The target was the J domain-containing protein from unclassified Frankia.

Target sequence: MTTDHNLYPVLGVDPSASGRQITRAHRTLMRRHHPDTRMPARQAAQSNHDHDAALRQVVAAYAVLRDPRRRADYEGFR

Starting minibinder: QSESRARREAELLRYAKEFAEMFSFTKEEIEALLDFMALAIEDGDDDEIEDSLFIFRGYYDRAKRQARRLRAQ

Every structure and binding outcome described here was predicted by computation rather than measured.

The first variant, E48M+S52N+Y59R, scored far below the starting design and could not be placed reliably on the target. All three changes lay in binder helix 3. There, E48 had formed a salt bridge with target R27, which S52 only grazed. Binder Y59 had rested against target M30, H34, P35 and L55 while hydrogen-bonding to the backbone of M30, H33 and H34. Methionine cannot form a salt bridge and arginine is a poor substitute for a ring among nonpolar groups, so either change may have contributed. The starting design remained the incumbent.

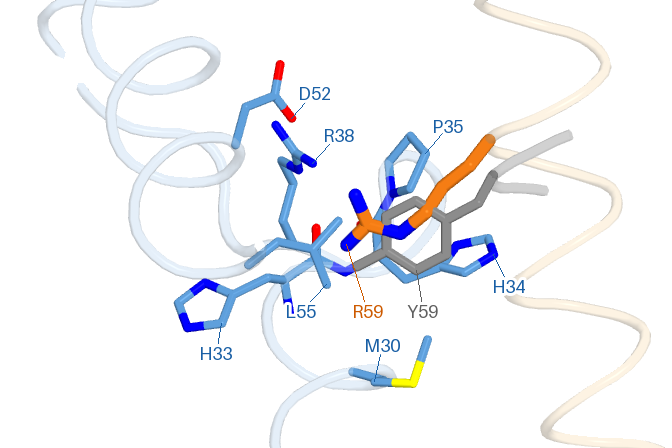
Y59R near target M30, H33, H34, P35 and L55, with the variant laid onto the earlier design's pose (old side chain gray, new side chain orange, target residues blue). Throughout, dashed lines are the polar contacts of just the one model drawn; the discussion ignores those that don't recur across predictions.

D51E+Y59I+R62D was predicted to diminish binding. In helix 3, binder E51 kept the salt bridge to target R31, while D62 traded a bridge with target D52 for one with R38, relieving a clash of like charges. Binder Q66 also gained a hydrogen bond to target N48. However, I59 touched only target M30 and H33 and lacked the tyrosine's hydrogen bonds. Binder I55 lost its hold on target H34, and binder D35 its close packing with target R66. The losses around position 59 plausibly outweighed the gains.

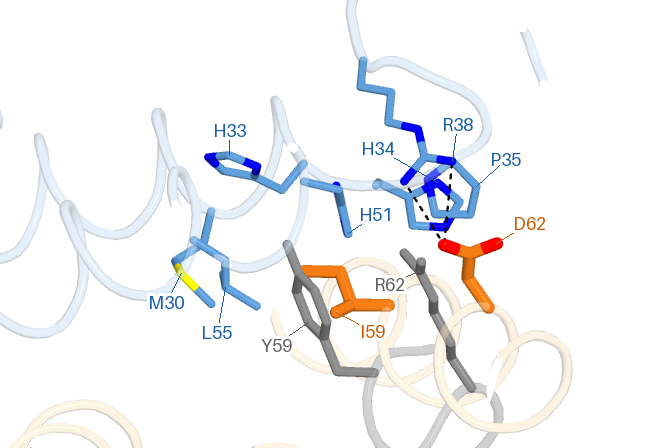
Y59I and R62D with target M30, H33, H34, P35, R38 and L55.

F25Q+D51Y+F56M was inferior by the score, and its binding mode was uncertain. Binder F25, in the loop between helices 1 and 2, had lain against target R56 and V59. In helix 3, D51 had paired with target R31, and F56 had touched target M30. The variant gave up two nonpolar rings and a complementary charge together, so the cost could not be apportioned.

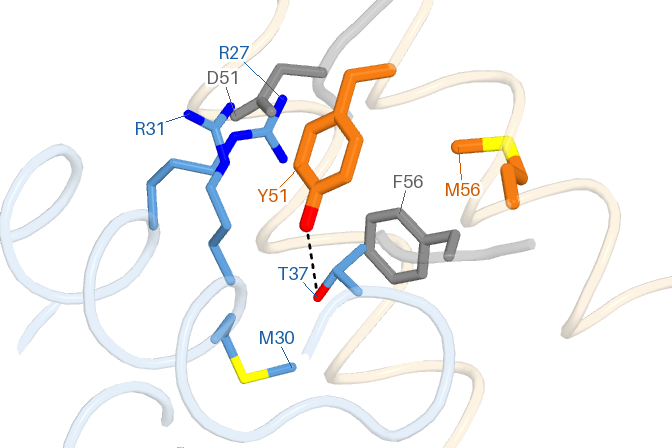
D51Y and F56M with target R27, M30, R31 and T37.

With A40Q, in helix 2, predicted binding was essentially unchanged. The alanine had scarcely reached target R27, whereas the longer glutamine hydrogen-bonded to it. Elsewhere, binder R62 gained contact with target N48, and binder E29 lost its salt bridge to target R56. A hydrogen bond at the edge of an interface competes with water, which may explain the lack of benefit. The change was not kept.

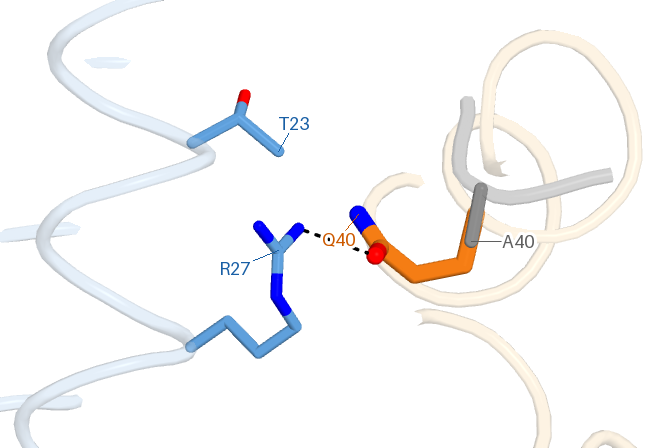
A40Q beside target T23 and R27.

F23I+E48Y+S52G was expected to reduce affinity sharply, and no dependable complex emerged. Binder F23, in helix 1, had leaned on target L55, which the shorter isoleucine might reach less well. E48Y removed the charge paired with target R27, and S52G put a helix-destabilizing glycine into helix 3. Both variants lacking E48 had now fared badly, although each carried other changes.

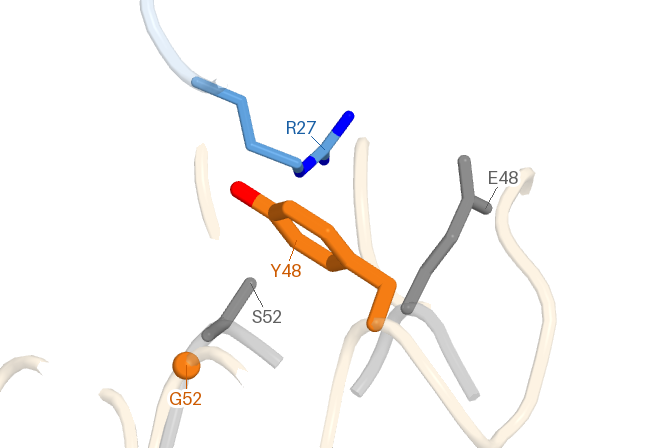
E48Y and S52G near target R27, with the variant laid onto the earlier design's pose.

The variant F36L+S52A+F54Y scored below the incumbent, with its position on the target unresolved. Binder F36, in helix 2, had sat among target T23, H26, R27 and Y62, a surface that leucine would probably cover less fully. Binder S52 had made little contact, and F54, in helix 3, had met target H34 through packing and a backbone hydrogen bond. The smaller side chain at 36 was a plausible but unproven cause.

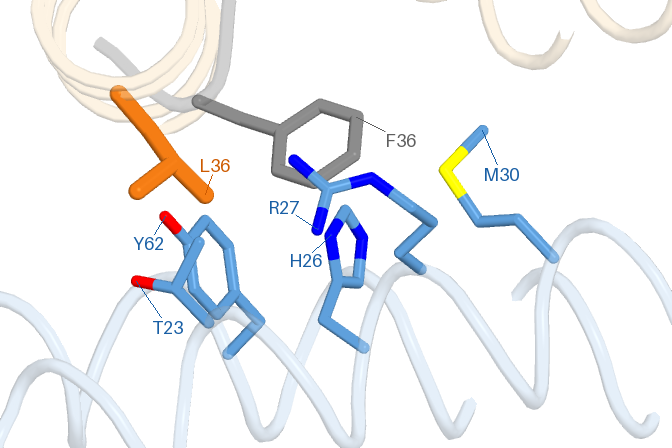
F36L among target T23, H26, R27, M30 and Y62, with the variant laid onto the earlier design's pose.

On its own, F36Y was predicted to diminish binding severely, leaving no trustworthy docked structure. The only addition was a hydroxyl at the tip of the ring that had nestled against target T23, H26, R27 and Y62. That group may have been forced against the target, or shielded from water without a hydrogen-bonding partner. Aromatic character alone was evidently insufficient here.

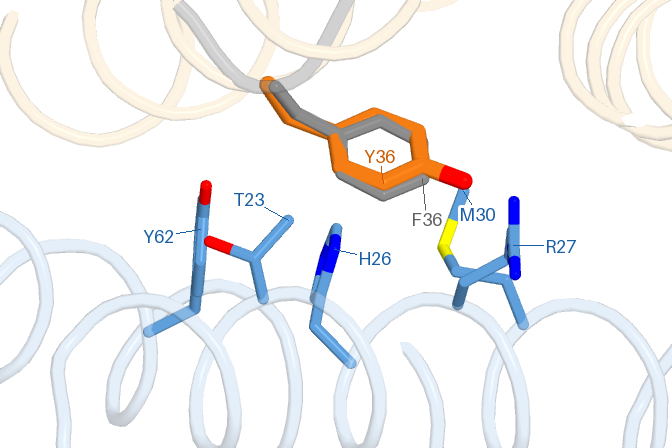
F36Y with target T23, H26, R27, M30 and Y62.

F25M+F54N+R62Q proved far inferior by the score, and the model did not settle on an arrangement of the two chains. The variant removed the binder rings that had met target R56 and V59 (F25) and target H34 (F54). Binder R62 had touched target P35 and paired with target D52, a salt bridge that neutral glutamine cannot make. Flat contact surface and charge pairing were lost at once, and either could have mattered.

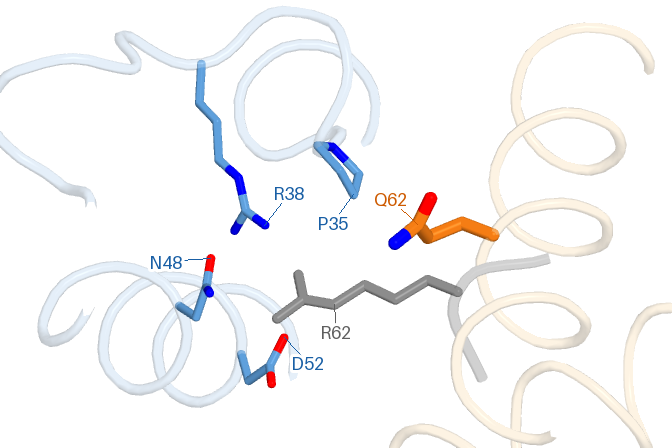
R62Q near target P35, R38, N48 and D52.

F54Y alone scored level with the incumbent and was not adopted. The tyrosine preserved both the packing and the backbone hydrogen bond with target H34, and binder D51 picked up a salt bridge to target R27. Position 54 thus tolerated a hydroxyl, perhaps because it could point into solvent. This suggested that the decline of F36L+S52A+F54Y had come from one or both of its other changes.

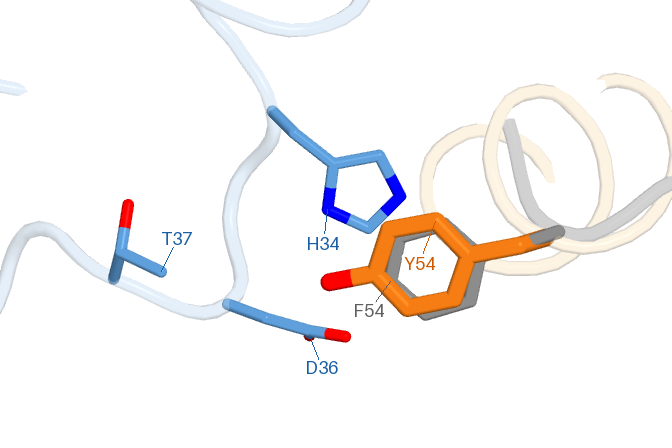
F54Y beside target H34, D36 and T37.

A large drop in predicted affinity followed I55R, for which no binding mode could be assigned with confidence. Binder I55, in helix 3, had fitted against target M30, R31 and H34, with a backbone hydrogen bond to H34. Arginine probably suited this spot poorly because it replaced a compact hydrophobic group with a long, charged one, close to the positively charged target R31.

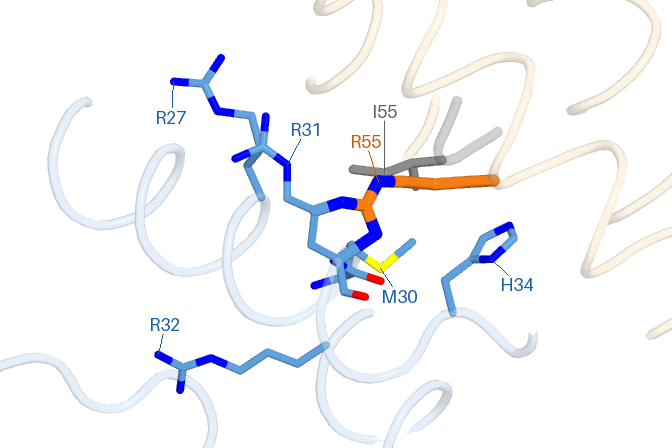
I55R with target R27, M30, R31, R32 and H34.

D35E+G58Q+Y59W scored well below the incumbent, by a wide margin, and its docking was unreliable. Binder D35, in helix 2, had formed a salt bridge with target R66, which glutamate could in principle retain. Binder G58 had just brushed target H34 and P35, where glutamine might crowd the loop. Tryptophan at 59 was bulkier than tyrosine and lacked the hydroxyl that probably bonded to the target backbone. Every variant replacing Y59 had now done worse, though none changed it alone.

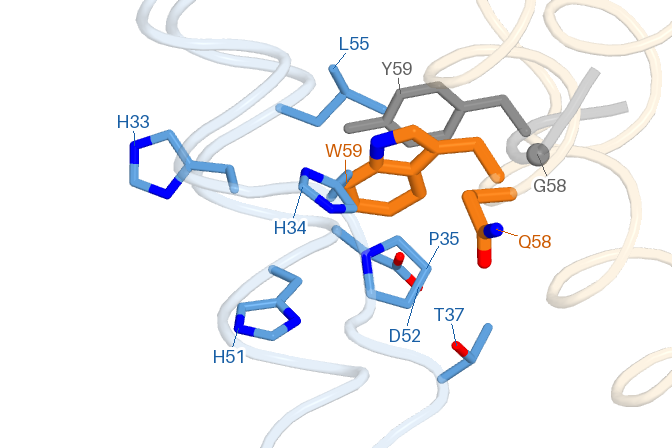
Y59W and G58Q near target H33, H34, P35, T37, D52 and L55.

The single change F25Y was expected to reduce affinity. The binder's loop residue still lay against target R56 and V59, and binder D51 gained a salt bridge to target R27, so the contacts did not explain the decline. One possibility was that the largely nonpolar surroundings disfavored a polar group at this position.

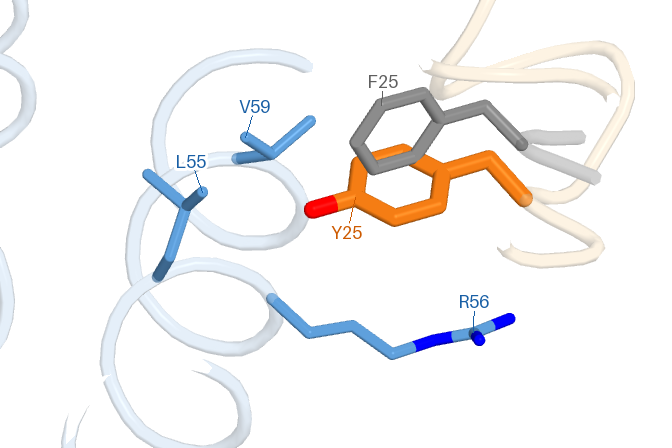
F25Y against target L55, R56 and V59.

D35F made no appreciable difference to predicted binding. The phenylalanine stayed against target R66 but could not reproduce the aspartate's salt bridge. Meanwhile, binder F36 gained contact with target M30, and binder D51 paired with target R27. A ring can lie favorably along an arginine side chain, which may have offset the lost charge. That salt bridge appeared dispensable, but the incumbent was retained.

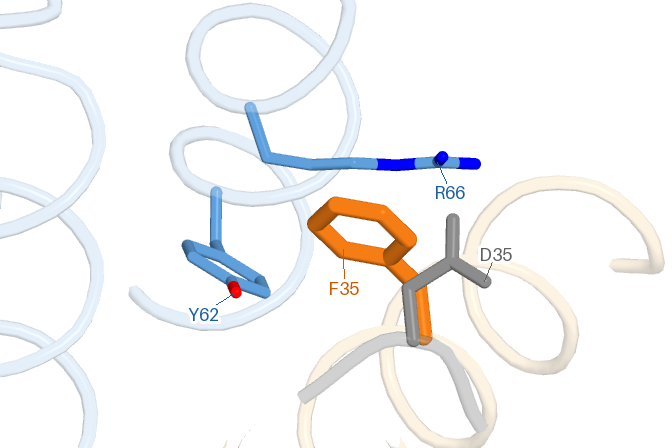
D35F next to target Y62 and R66.

F23Q+S24M+F56M was predicted to diminish binding greatly, and the resulting complex was poorly defined. Binder F23 had covered target L55 and binder F56 had met target M30, while S24, in the loop after helix 1, had only skimmed target R56. Polar glutamine is a poor partner for leucine, and flexible methionine may not replace a rigid ring. The result was consistent with a need for these phenylalanines, without isolating either.

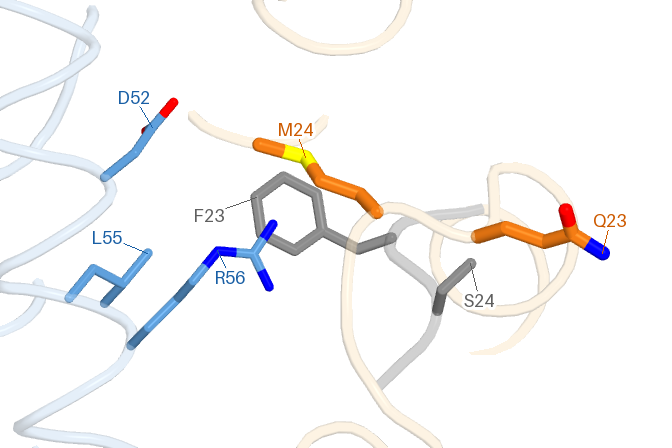
F23Q and S24M near target D52, L55 and R56.

F54W was predicted to boost binding and became the incumbent. Like the phenylalanine, the tryptophan lay against target H34 and kept the backbone hydrogen bond. Binder E29 lost its salt bridge to target R56, and binder D51 gained one to target R27. That new bridge had also appeared in neutral and inferior variants, so it was unlikely to account for the gain. The contacts gave no clear explanation, although the broader indole may have covered the target loop more fully than phenylalanine or tyrosine.

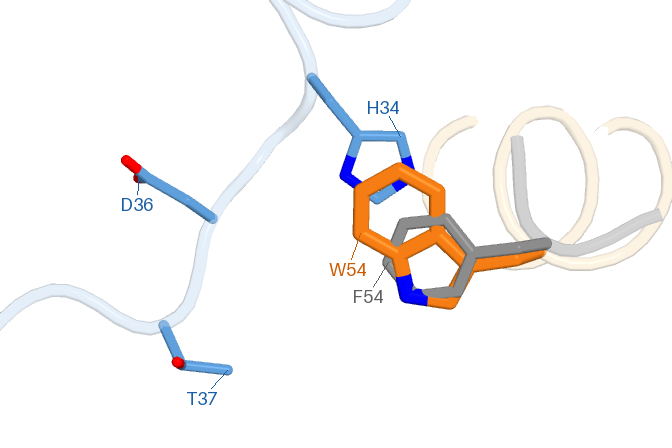
F54W beside target H34, D36 and T37.

Added to the F54W incumbent, F36W+D61R+R62Y was expected to enhance affinity greatly, and all three changes were kept. Binder W36 retained target H26, R27 and Y62 as neighbors and exchanged T23 for the more hydrophobic M30. The earlier trouble with F36Y therefore probably reflected the hydroxyl more than size. At binder position 62, arginine had touched target P35 and N48 and formed a salt bridge with D52. The new tyrosine lay against target P35, R38 and D52 and hydrogen-bonded to both R38 and D52. Being uncharged, it could plausibly engage this oppositely charged pair without repelling either. Position 61, in helix 3, made no stable target contact before or after. Binder W54 also gained target R31, while binder F19 lost target L55. The new rings were the likeliest contributors, but no change was tested separately.

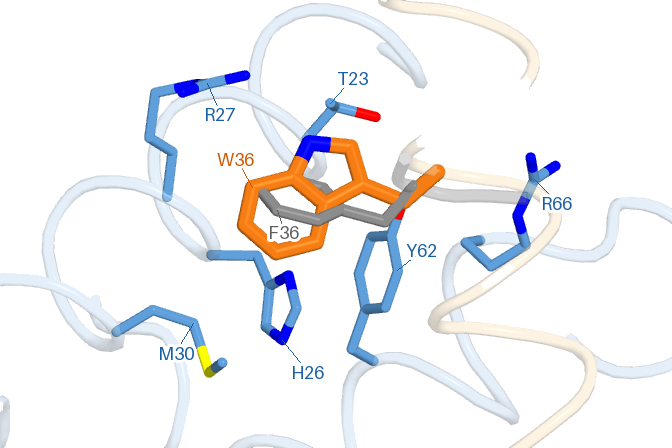
F36W among target T23, H26, R27, M30, Y62 and R66.

The best design overall thus carried F36W+F54W+D61R+R62Y. It scored far above the starting design, and its interface was predicted with confidence.

Final minibinder: QSESRARREAELLRYAKEFAEMFSFTKEEIEALLDWMALAIEDGDDDEIEDSLWIFRGYYRYAKRQARRLRAQ

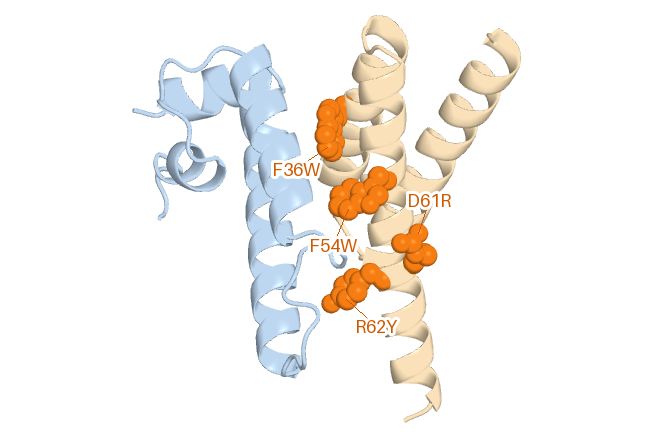
The whole final complex, with the target in pale blue, the binder in pale orange and the side chains that differ from the start as orange spheres.

For this target, the predictions favored a broad aromatic and hydrophobic binder face bordered by acidic residues. Binder F23 and F25 covered target L55, R56 and V59, and A32 and L33 lay against target V59, Y62 and A63. Binder W36, I55 and F56 gathered around target M30. The target loop from H34 to R38 was best served by tryptophan at binder position 54 and tyrosines at 59 and 62, which combined ring contact with hydrogen bonding. Around this core, binder E48 and D51 paired with target R27 and R31, and binder E31 with target R70. Support was most direct at positions 25, 36, 54 and 55, which were changed singly. The other preferences rested on combined changes or modelled contacts.

The predictions argued against tyrosine at binder positions 25 and 36 and arginine at 55. Less directly, they disfavored replacing Y59, removing the acid at 48, or exchanging the interface rings for smaller or more polar side chains. An extra hydrogen bond from position 40, or a ring in place of the acid at 35, brought no predicted gain. The predicted improvements came in variants that enlarged existing rings to tryptophan, the greater of them also placing a tyrosine against target R38 and D52.